# Substitutions in a nanobody directed at desulfoferrodoxin

The target is the superoxide reductase-like domain of desulfoferrodoxin from Eubacteriales. The nanobody's site combines β-strands with adjoining loops, offering exposed backbone, nonpolar side chains and several acidic residues.

Target sequence: MKRVKFYVCPDCGNILTATGGGELHCCGRKLEPLEARPADEDHAMTVQEIEEDWYITFPHPMRKEHFIRFAAYAATDRVLLVRLYPEQGSELRIPQLRGGGKLYLCCSRDGLFEIKL

Starting nanobody: QVQLVESGGGSVQAGGSLRLSCAASGNTSSRMTLGWFRQAPGKEREGVAALSRLFGTTYYADSVKGRFTVSLDNAKNTVYLQMNSLKPEDTALYYCAAGYYARERPSISEEIYSYWGQGTQVTVSA

In silico complex, binder last:
Amino acid sequence: MKRVKFYVCPDCGNILTATGGGELHCCGRKLEPLEARPADEDHAMTVQEIEEDWYITFPHPMRKEHFIRFAAYAATDRVLLVRLYPEQGSELRIPQLRGGGKLYLCCSRDGLFEIKL
Amino acid sequence: QVQLVESGGGSVQAGGSLRLSCAASGNTSSRMTLGWFRQAPGKEREGVAALSRLFGTTYYADSVKGRFTVSLDNAKNTVYLQMNSLKPEDTALYYCAAGYYARERPSISEEIYSYWGQGTQVTVSA
């Protein structure tokens, strides 16, 4: 089964997801899918359960020049994409999905990082 | 990235005790979860104990509750597994593992751990 892929356009910041293997273009250029790496020291995450949600916090800055662009919670039958913006809090709250899944954080500087939920 | 090296394995008679050590080096973080796993010959690797560094909380497999204790020495970046009242069924290759995230109830599920040591053998004779 093919994994969900993520793309970010370097020209306009468009965030794209794909379930297939086709070519994607944005702003006149071919995009390459982001390669997910396991969370590291700078992209570590704290996961807390609050009611039926996951409450996620992280130490990463949210500055205009260096911030988390998006989070994505990918489960068996759906992907929740959460767009994040500079100067907001380093946090998000997402519903727990059945069957587990992966949480991704995409850093504006260092790319895509993942953990299992 | 963190590197993990286990030590302290060996042979002991049933009812005895051993203390395993796992030295962590490299990029450690307060938002790490540290776990102990074991694999007996011919069996699947199973989770034994976990410790959340940030929350100071632990979790144990039912088969080892009350007999095993996981702890952390922050000064040495070393996690320990104190194993008491050992049984022949505790014979296995024991692994230390880590993941860069923190939960109040740390998991002993393999899939949350991305970094692994080479293992240290524990043999418990009847």
């Amino acid at each position: 089964m093919k994994r969900v892929k993520f793309y970010v356009c370097p020209d306009c910041g468009n965030i794209l997801t794909a379930t297939g293997g086709g070519e994607l273009h944005c702003c006149g250029r071919k995009l390459e899918p982001l390669e997910a790496r396991p969370a590291d020291e700078d992209h570590a995450m704290t996961v807390q359960e609050i009611e039926e949600d996951w409450y996620i916090t992280f130490p990463h800055p949210m500055r205009k020049e260096h911030f988390i662009r998006f989070a994505a919670y990918a489960a068996t039958d759906r992907v929740l994409l959460v767009r994040l913006y500079p100067e907001q809090g380093s946090e998000l709250r997402i519903p727990q999905l059945r069957g587990g899944g992966k949480l991704y954080l995409c850093c504006s500087r260092d790319g895509l990082f993942e953990i299992k939920l | 990235q963190v590197q993990l090296v286990e030590s302290g394995g060996g042979s002991v008679q049933a009812g005895g005790s051993l203390r395993l050590s796992c030295a962590a080096s490299g990029n450690t973080s307060s938002r790490m979860t540290l776990g102990w796993f074991r694999q007996a010959p011919g069996k699947e690797r199973e989770g034994v104990a976990a410790l959340s560094r940030l929350f100071g909380t632990t979790y144990y497999a039912d088969s080892v509750k009350g007999r095993f204790t996981v702890s952390l020495d922050n000064a040495k970046n070393t996690v320990y597994l104190q194993m008491n009242s050992l049984k022949p069924e505790d014979t296995a290759l024991y692994y230390c593992a880590a993941g860069y995230y923190a939960r109040e109830r740390p998991s002993i599920s393999e899939e949350i751990y991305s970094y692994w040591g080479q293992g240290t053998q524990v043999t418990v004779s009847a």

Numbering runs sequentially along each chain rather than by an antibody scheme, and residues belong to the nanobody unless assigned to the target. All structures and outcomes here express a computed view of the interface, with no laboratory measurement behind them. Each design modifies the working design, the best one up to that point.

## Design 1: R31→V/Y101→H/S114→L

R31 in CDR1 lies against target A44 and P59 and hydrogen-bonds to target T46. In CDR3, Y101 touches target I115 and S114 touches target P38. The combination is predicted to be strongly deleterious and is dropped. No reliable binding geometry emerges. Valine cannot reproduce arginine's reach, and histidine offers less nonpolar surface than tyrosine, so lost packing may contribute.

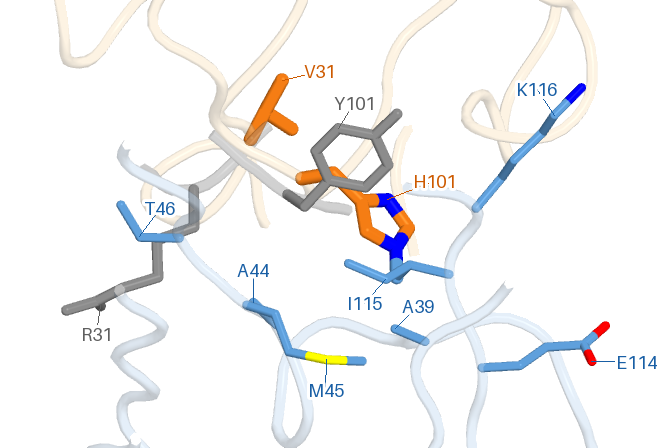
Y101→H and R31→V, with old side chains gray, new ones orange and target residues, including A44, T46 and I115, blue. Here and below, any dashes link polar atoms that lie close in one sampled model; the discussion ignores those that don't recur across predictions.

## Design 2: Y100→W/E111→D

In CDR3, Y100 rests on target A39, D40, E41 and A44, while E111 meets target K116. Predicted binding is reduced, and the nanobody's placement becomes uncertain. Tryptophan may fit this target loop poorly, or the shorter aspartate may fall short of the lysine.

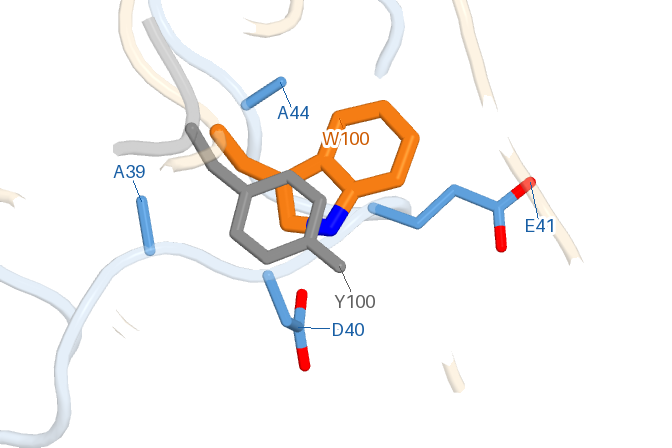
Y100→W beside target A39, D40, E41 and A44.

## Design 3: N27→R/A102→L

N27 in CDR1 touches target E41, and the backbone of A102 in CDR3 hydrogen-bonds to that of target M45 and V47. The predicted effect is negative, with no dependable model of the complex. Although arginine could complement the glutamate, leucine may be hard to accommodate where the backbones approach closely.

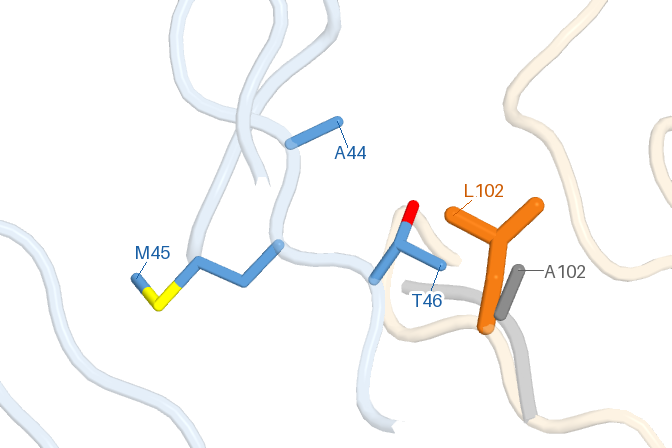
A102→L near target A44, M45 and T46.

## Design 4: Y100→H/S114→F

Y100 covers the target loop around A39, with S114 alongside on target P38. Replacing both is predicted to be harmful. The new contacts cannot be assigned confidently, but histidine may cover the loop less fully, and phenylalanine may crowd the proline.

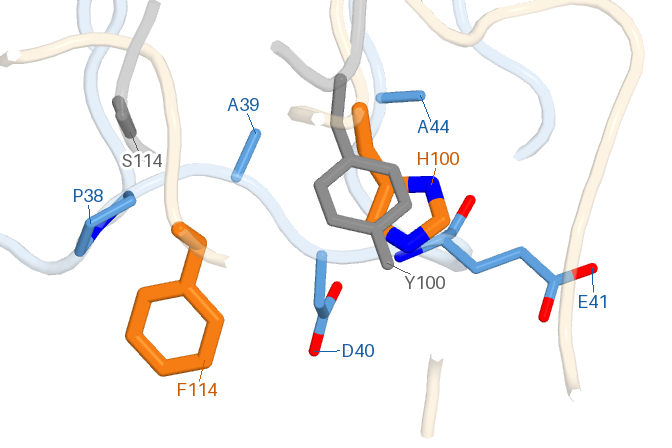
Y100→H and S114→F with target P38, A39, D40, E41 and A44.

## Design 5: T28→Q/A102→W

T28 in CDR1 has no consistent target partner, whereas A102 pairs with the target backbone. These substitutions are predicted to be severely damaging, so the starting nanobody remains the working design. The model settles on no clear arrangement, possibly because the bulky indole obstructs backbone pairing.

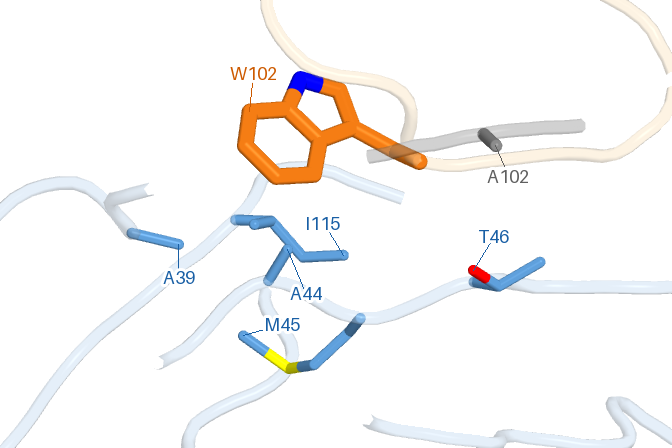
A102→W among target A44, M45, T46 and I115.

## Design 6: Y101→W/S114→D

Y101 leans on target I115, and S114 on target P38. This pair is predicted to be beneficial and enters the working design. W101 and D114 keep the same partners. Elsewhere, S29 now touches target E41, R31 reaches target M45, and Y100 forms a backbone-to-backbone hydrogen bond with that methionine. The larger ring may seat CDR3 better on the nonpolar surface, although its contribution cannot be separated from the aspartate's.

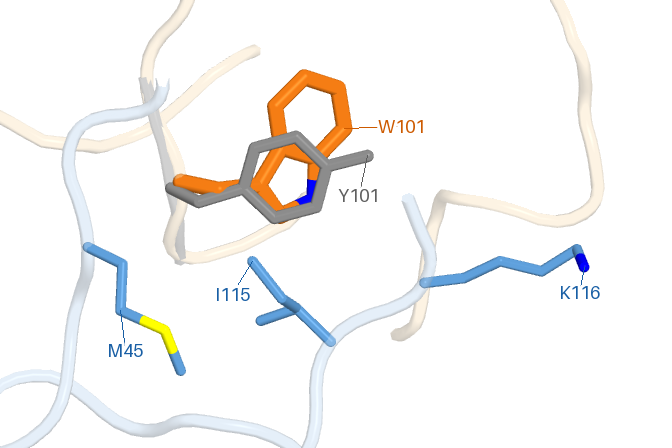
Y101→W beside target M45, I115 and K116.

## Design 7: F55→D/Y100→W

F55 in CDR2 lies across target T46 and Q48, and Y100 now engages both the target loop and the backbone of target M45. Predicted binding is greatly reduced, leaving no trustworthy pose. Aspartate replaces an aromatic packing surface with a charge that is costly to bury, which may compound a poor fit of W100.

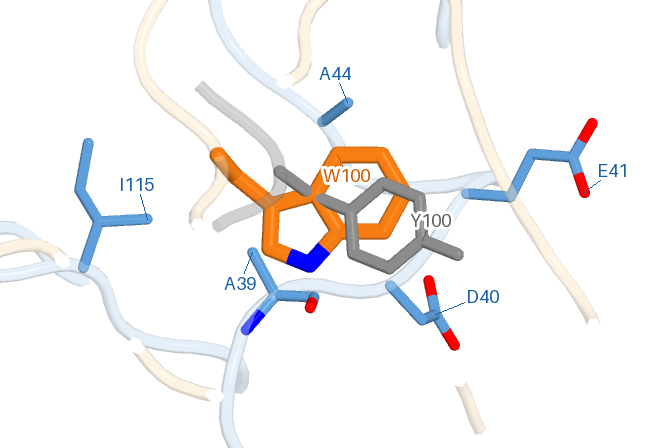
Y100→W overlaid on the earlier design's pose, near target A39, D40, E41 and A44.

## Design 8: T28→L/Y100→D

In the working design, the T28 backbone hydrogen-bonds to target E41, which Y100 also touches along with target A39, D40 and A44. The predicted effect is strongly negative, and the contacts are unresolved. A plausible cause is the exchange of a ring for a carboxylate beside an already acidic loop.

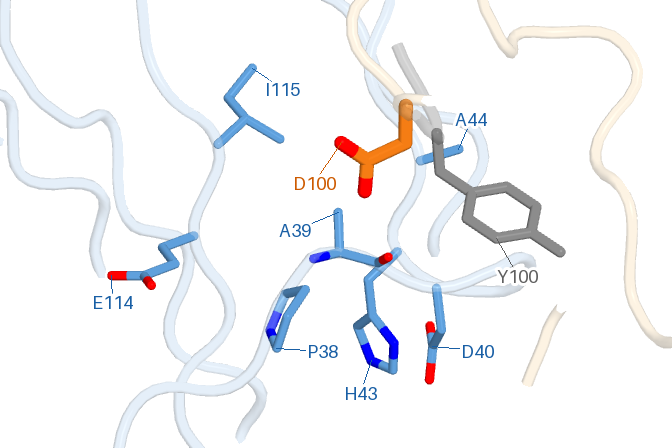
Y100→D placed on the earlier design's pose, with target P38, A39, D40 and A44.

## Design 9: N27→Y/R103→I

N27 contacts target E41, and R103 in CDR3 rests against target V47. Together, the substitutions are predicted to be highly deleterious. No convincing complex results. Isoleucine suits a valine neighbor chemically, but may lack the reach of arginine's flexible chain; the added bulk at position 27 could also interfere.

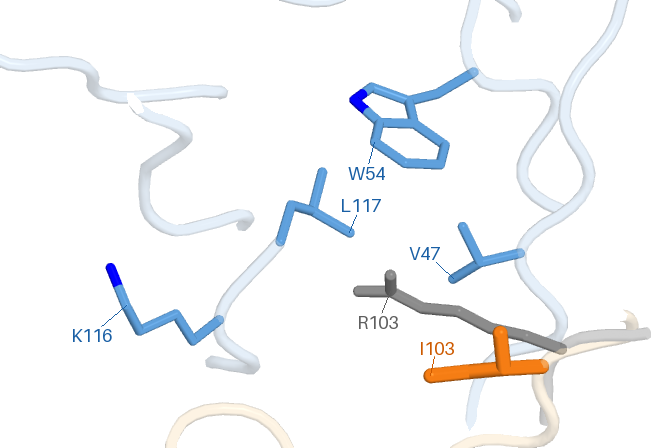
R103→I superimposed on the earlier design's pose, near target V47, W54, K116 and L117.

## Design 10: A102→V/R103→V

A102 bonds to the backbone of target M45 and V47, while R103 touches the latter. This change is predicted to be very harmful, with the binding orientation left undetermined. Valines generally suit extended strands, but here they may add unwanted bulk at position 102 while removing useful length at 103.

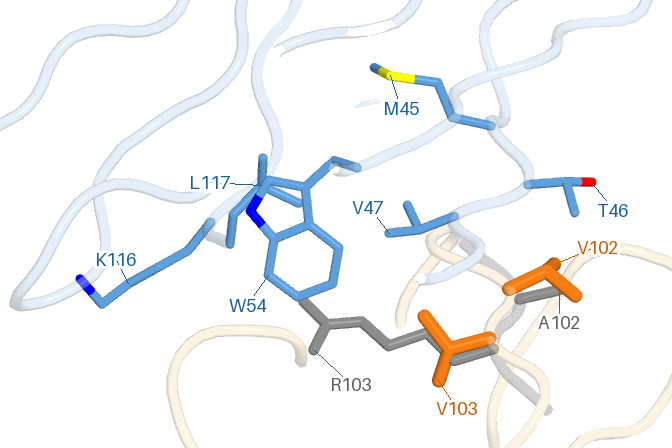
A102→V and R103→V on the earlier design's pose, with target M45, T46, V47 and W54.

## Design 11: L54→F/R105→I

L54 in CDR2 sits on target T46, and R105 in CDR3 only grazes target E49. Predicted binding is improved, and both substitutions are carried forward. F54 stays on the threonine, while I105 has no persistent target contact. E104 gains packing against target Q48, although R31 loses its hydrogen bond to target T46. The phenyl ring may cover the strand better, or I105 may reposition its neighbor E104.

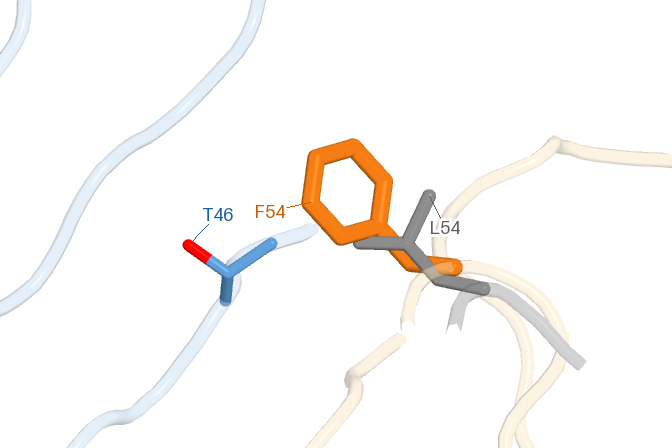
L54→F beside target T46.

## Design 12: R53→I/T57→K/G99→I

R53 and T57 in CDR2 and G99 in CDR3 all lack stable contact with the target. Their joint replacement is predicted to be strongly advantageous and becomes the working design. The new residues make no stable contact either, yet W101 now also reaches target M45, V47 and L117. The effect therefore appears indirect. Replacing flexible glycine might brace CDR3, but the CDR2 substitutions could equally contribute.

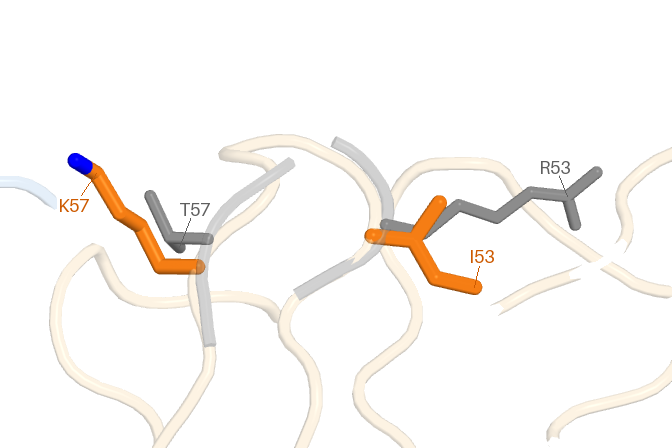
R53→I and T57→K, with no target residue near enough to draw.

## Design 13: R31→G/Y100→N/I112→V

R31 spans target A44, M45, T46 and P59, Y100 covers the target's acidic loop, and I112 in CDR3 touches target K116. Predicted binding is sharply reduced, and no pose is well supported. Every substitution shortens a contacting side chain, so a broad loss of packing is likely.

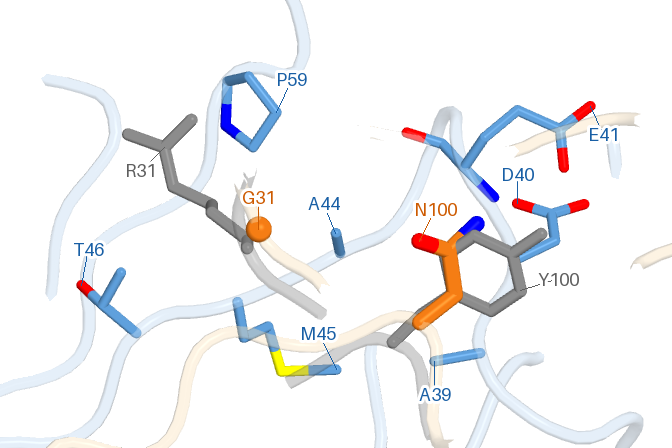
Y100→N and R31→G overlaid on the earlier design's pose, with target A39, E41, A44, T46 and P59.

## Design 14: R103→I/D114→T

R103 now lies against target W54, and D114 against target P38. The pair is predicted to be severely damaging. Neither replacement holds a target contact. W101 also leaves target V47, and hydrogen bonds disappear between the Q1 backbone and target E41 and between E104 and target Q48. These scattered losses suggest that the interface shifts as a whole.

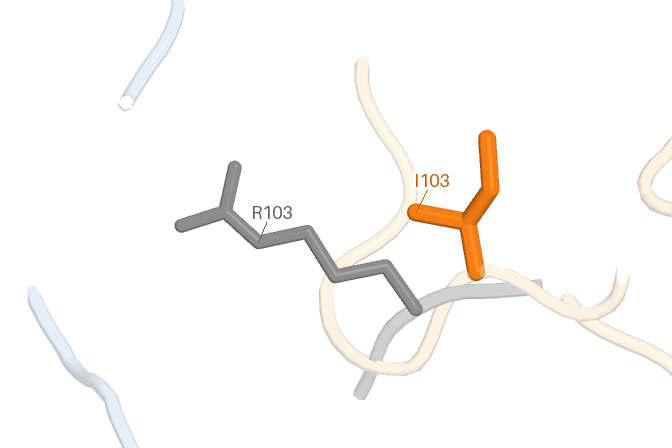
R103→I with the old binder laid onto the new pose and no target residue close enough to show.

## Design 15: Y100→L/D114→E

Y100 packs against the target loop and bonds to the backbone of target M45, while D114 meets target P38. A large negative effect is predicted. L100 and E114 both lack steady contacts, Q1 loses its bond to target E41, and E104 separates from target Q48. Preserving hydrophobicity and charge is apparently insufficient, which suggests that shape matters at one or both positions.

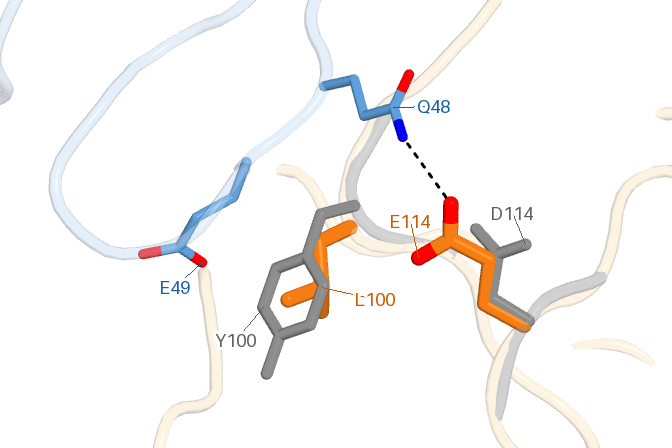
Y100→L and D114→E with the old binder laid onto the new pose, showing target Q48 and E49.

## Design 16: N27→D/A102→V/Y115→E

N27 touches and hydrogen-bonds to target E41, A102 pairs with target M45 and V47, and Y115 in CDR3 bonds to the backbone of target A39. The combination is predicted to be deleterious and is not retained. V102 preserves the backbone pairing and adds contact with target T46, so valine can fit here. D27 still touches target E41, but trades the hydrogen bond for a close approach of like charges, and E115 disengages. Q1 also loses its bond to target E41, and R31 its contact with target M45. Repulsion and lost hydrogen bonds are plausible causes.

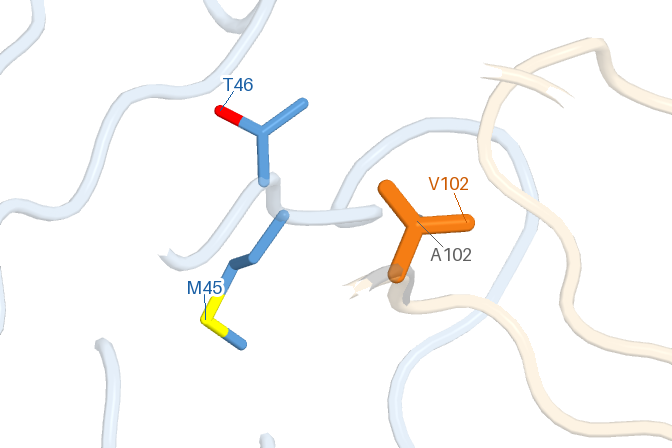
A102→V beside target M45 and T46.

## What the target favors

Design 12 is the best overall, with predicted binding greatly improved over the start. It carries R53→I/L54→F/T57→K/G99→I/Y101→W/R105→I/S114→D.

Final nanobody: QVQLVESGGGSVQAGGSLRLSCAASGNTSSRMTLGWFRQAPGKEREGVAALSIFFGKTYYADSVKGRFTVSLDNAKNTVYLQMNSLKPEDTALYYCAAIYWAREIPSISEEIYDYWGQGTQVTVSA

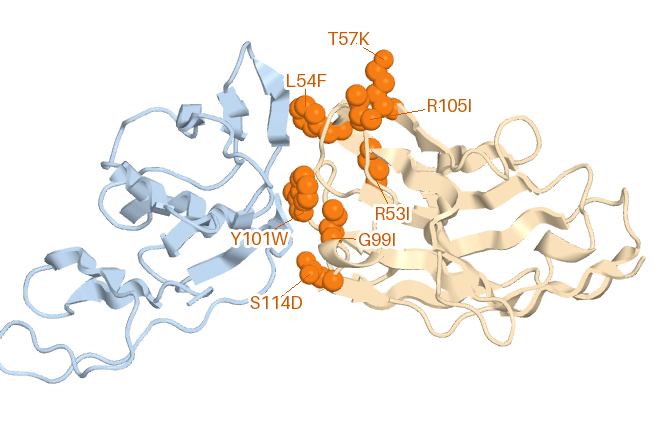
The final complex, with the target pale blue, the binder pale orange and side chains that differ from the start as orange spheres.

The predictions favor a CDR3 that pairs its backbone with target M45 and V47. Along this segment they prefer tyrosine at 100 against the target's acidic loop, tryptophan at 101 on nonpolar target M45, V47, I115 and L117, small alanine at 102, and long arginine at 103 beside target W54.

Around this core, they favor aromatic rings at 54 and 55 over target T46, the reach of R31, and aspartate at 114 beside target P38. Hydrogen bonds link N27 to target E41, E104 to target Q48, and Y115 to target A39. Positions outside the contact surface also matter, perhaps by shaping the loops.

The predictions disfavor designs that replace Y100, enlarge A102, shorten R31 or R103, or introduce acids at 27, 55 or 115. Because every substitution is made alongside others, these preferences remain inferences from combinations.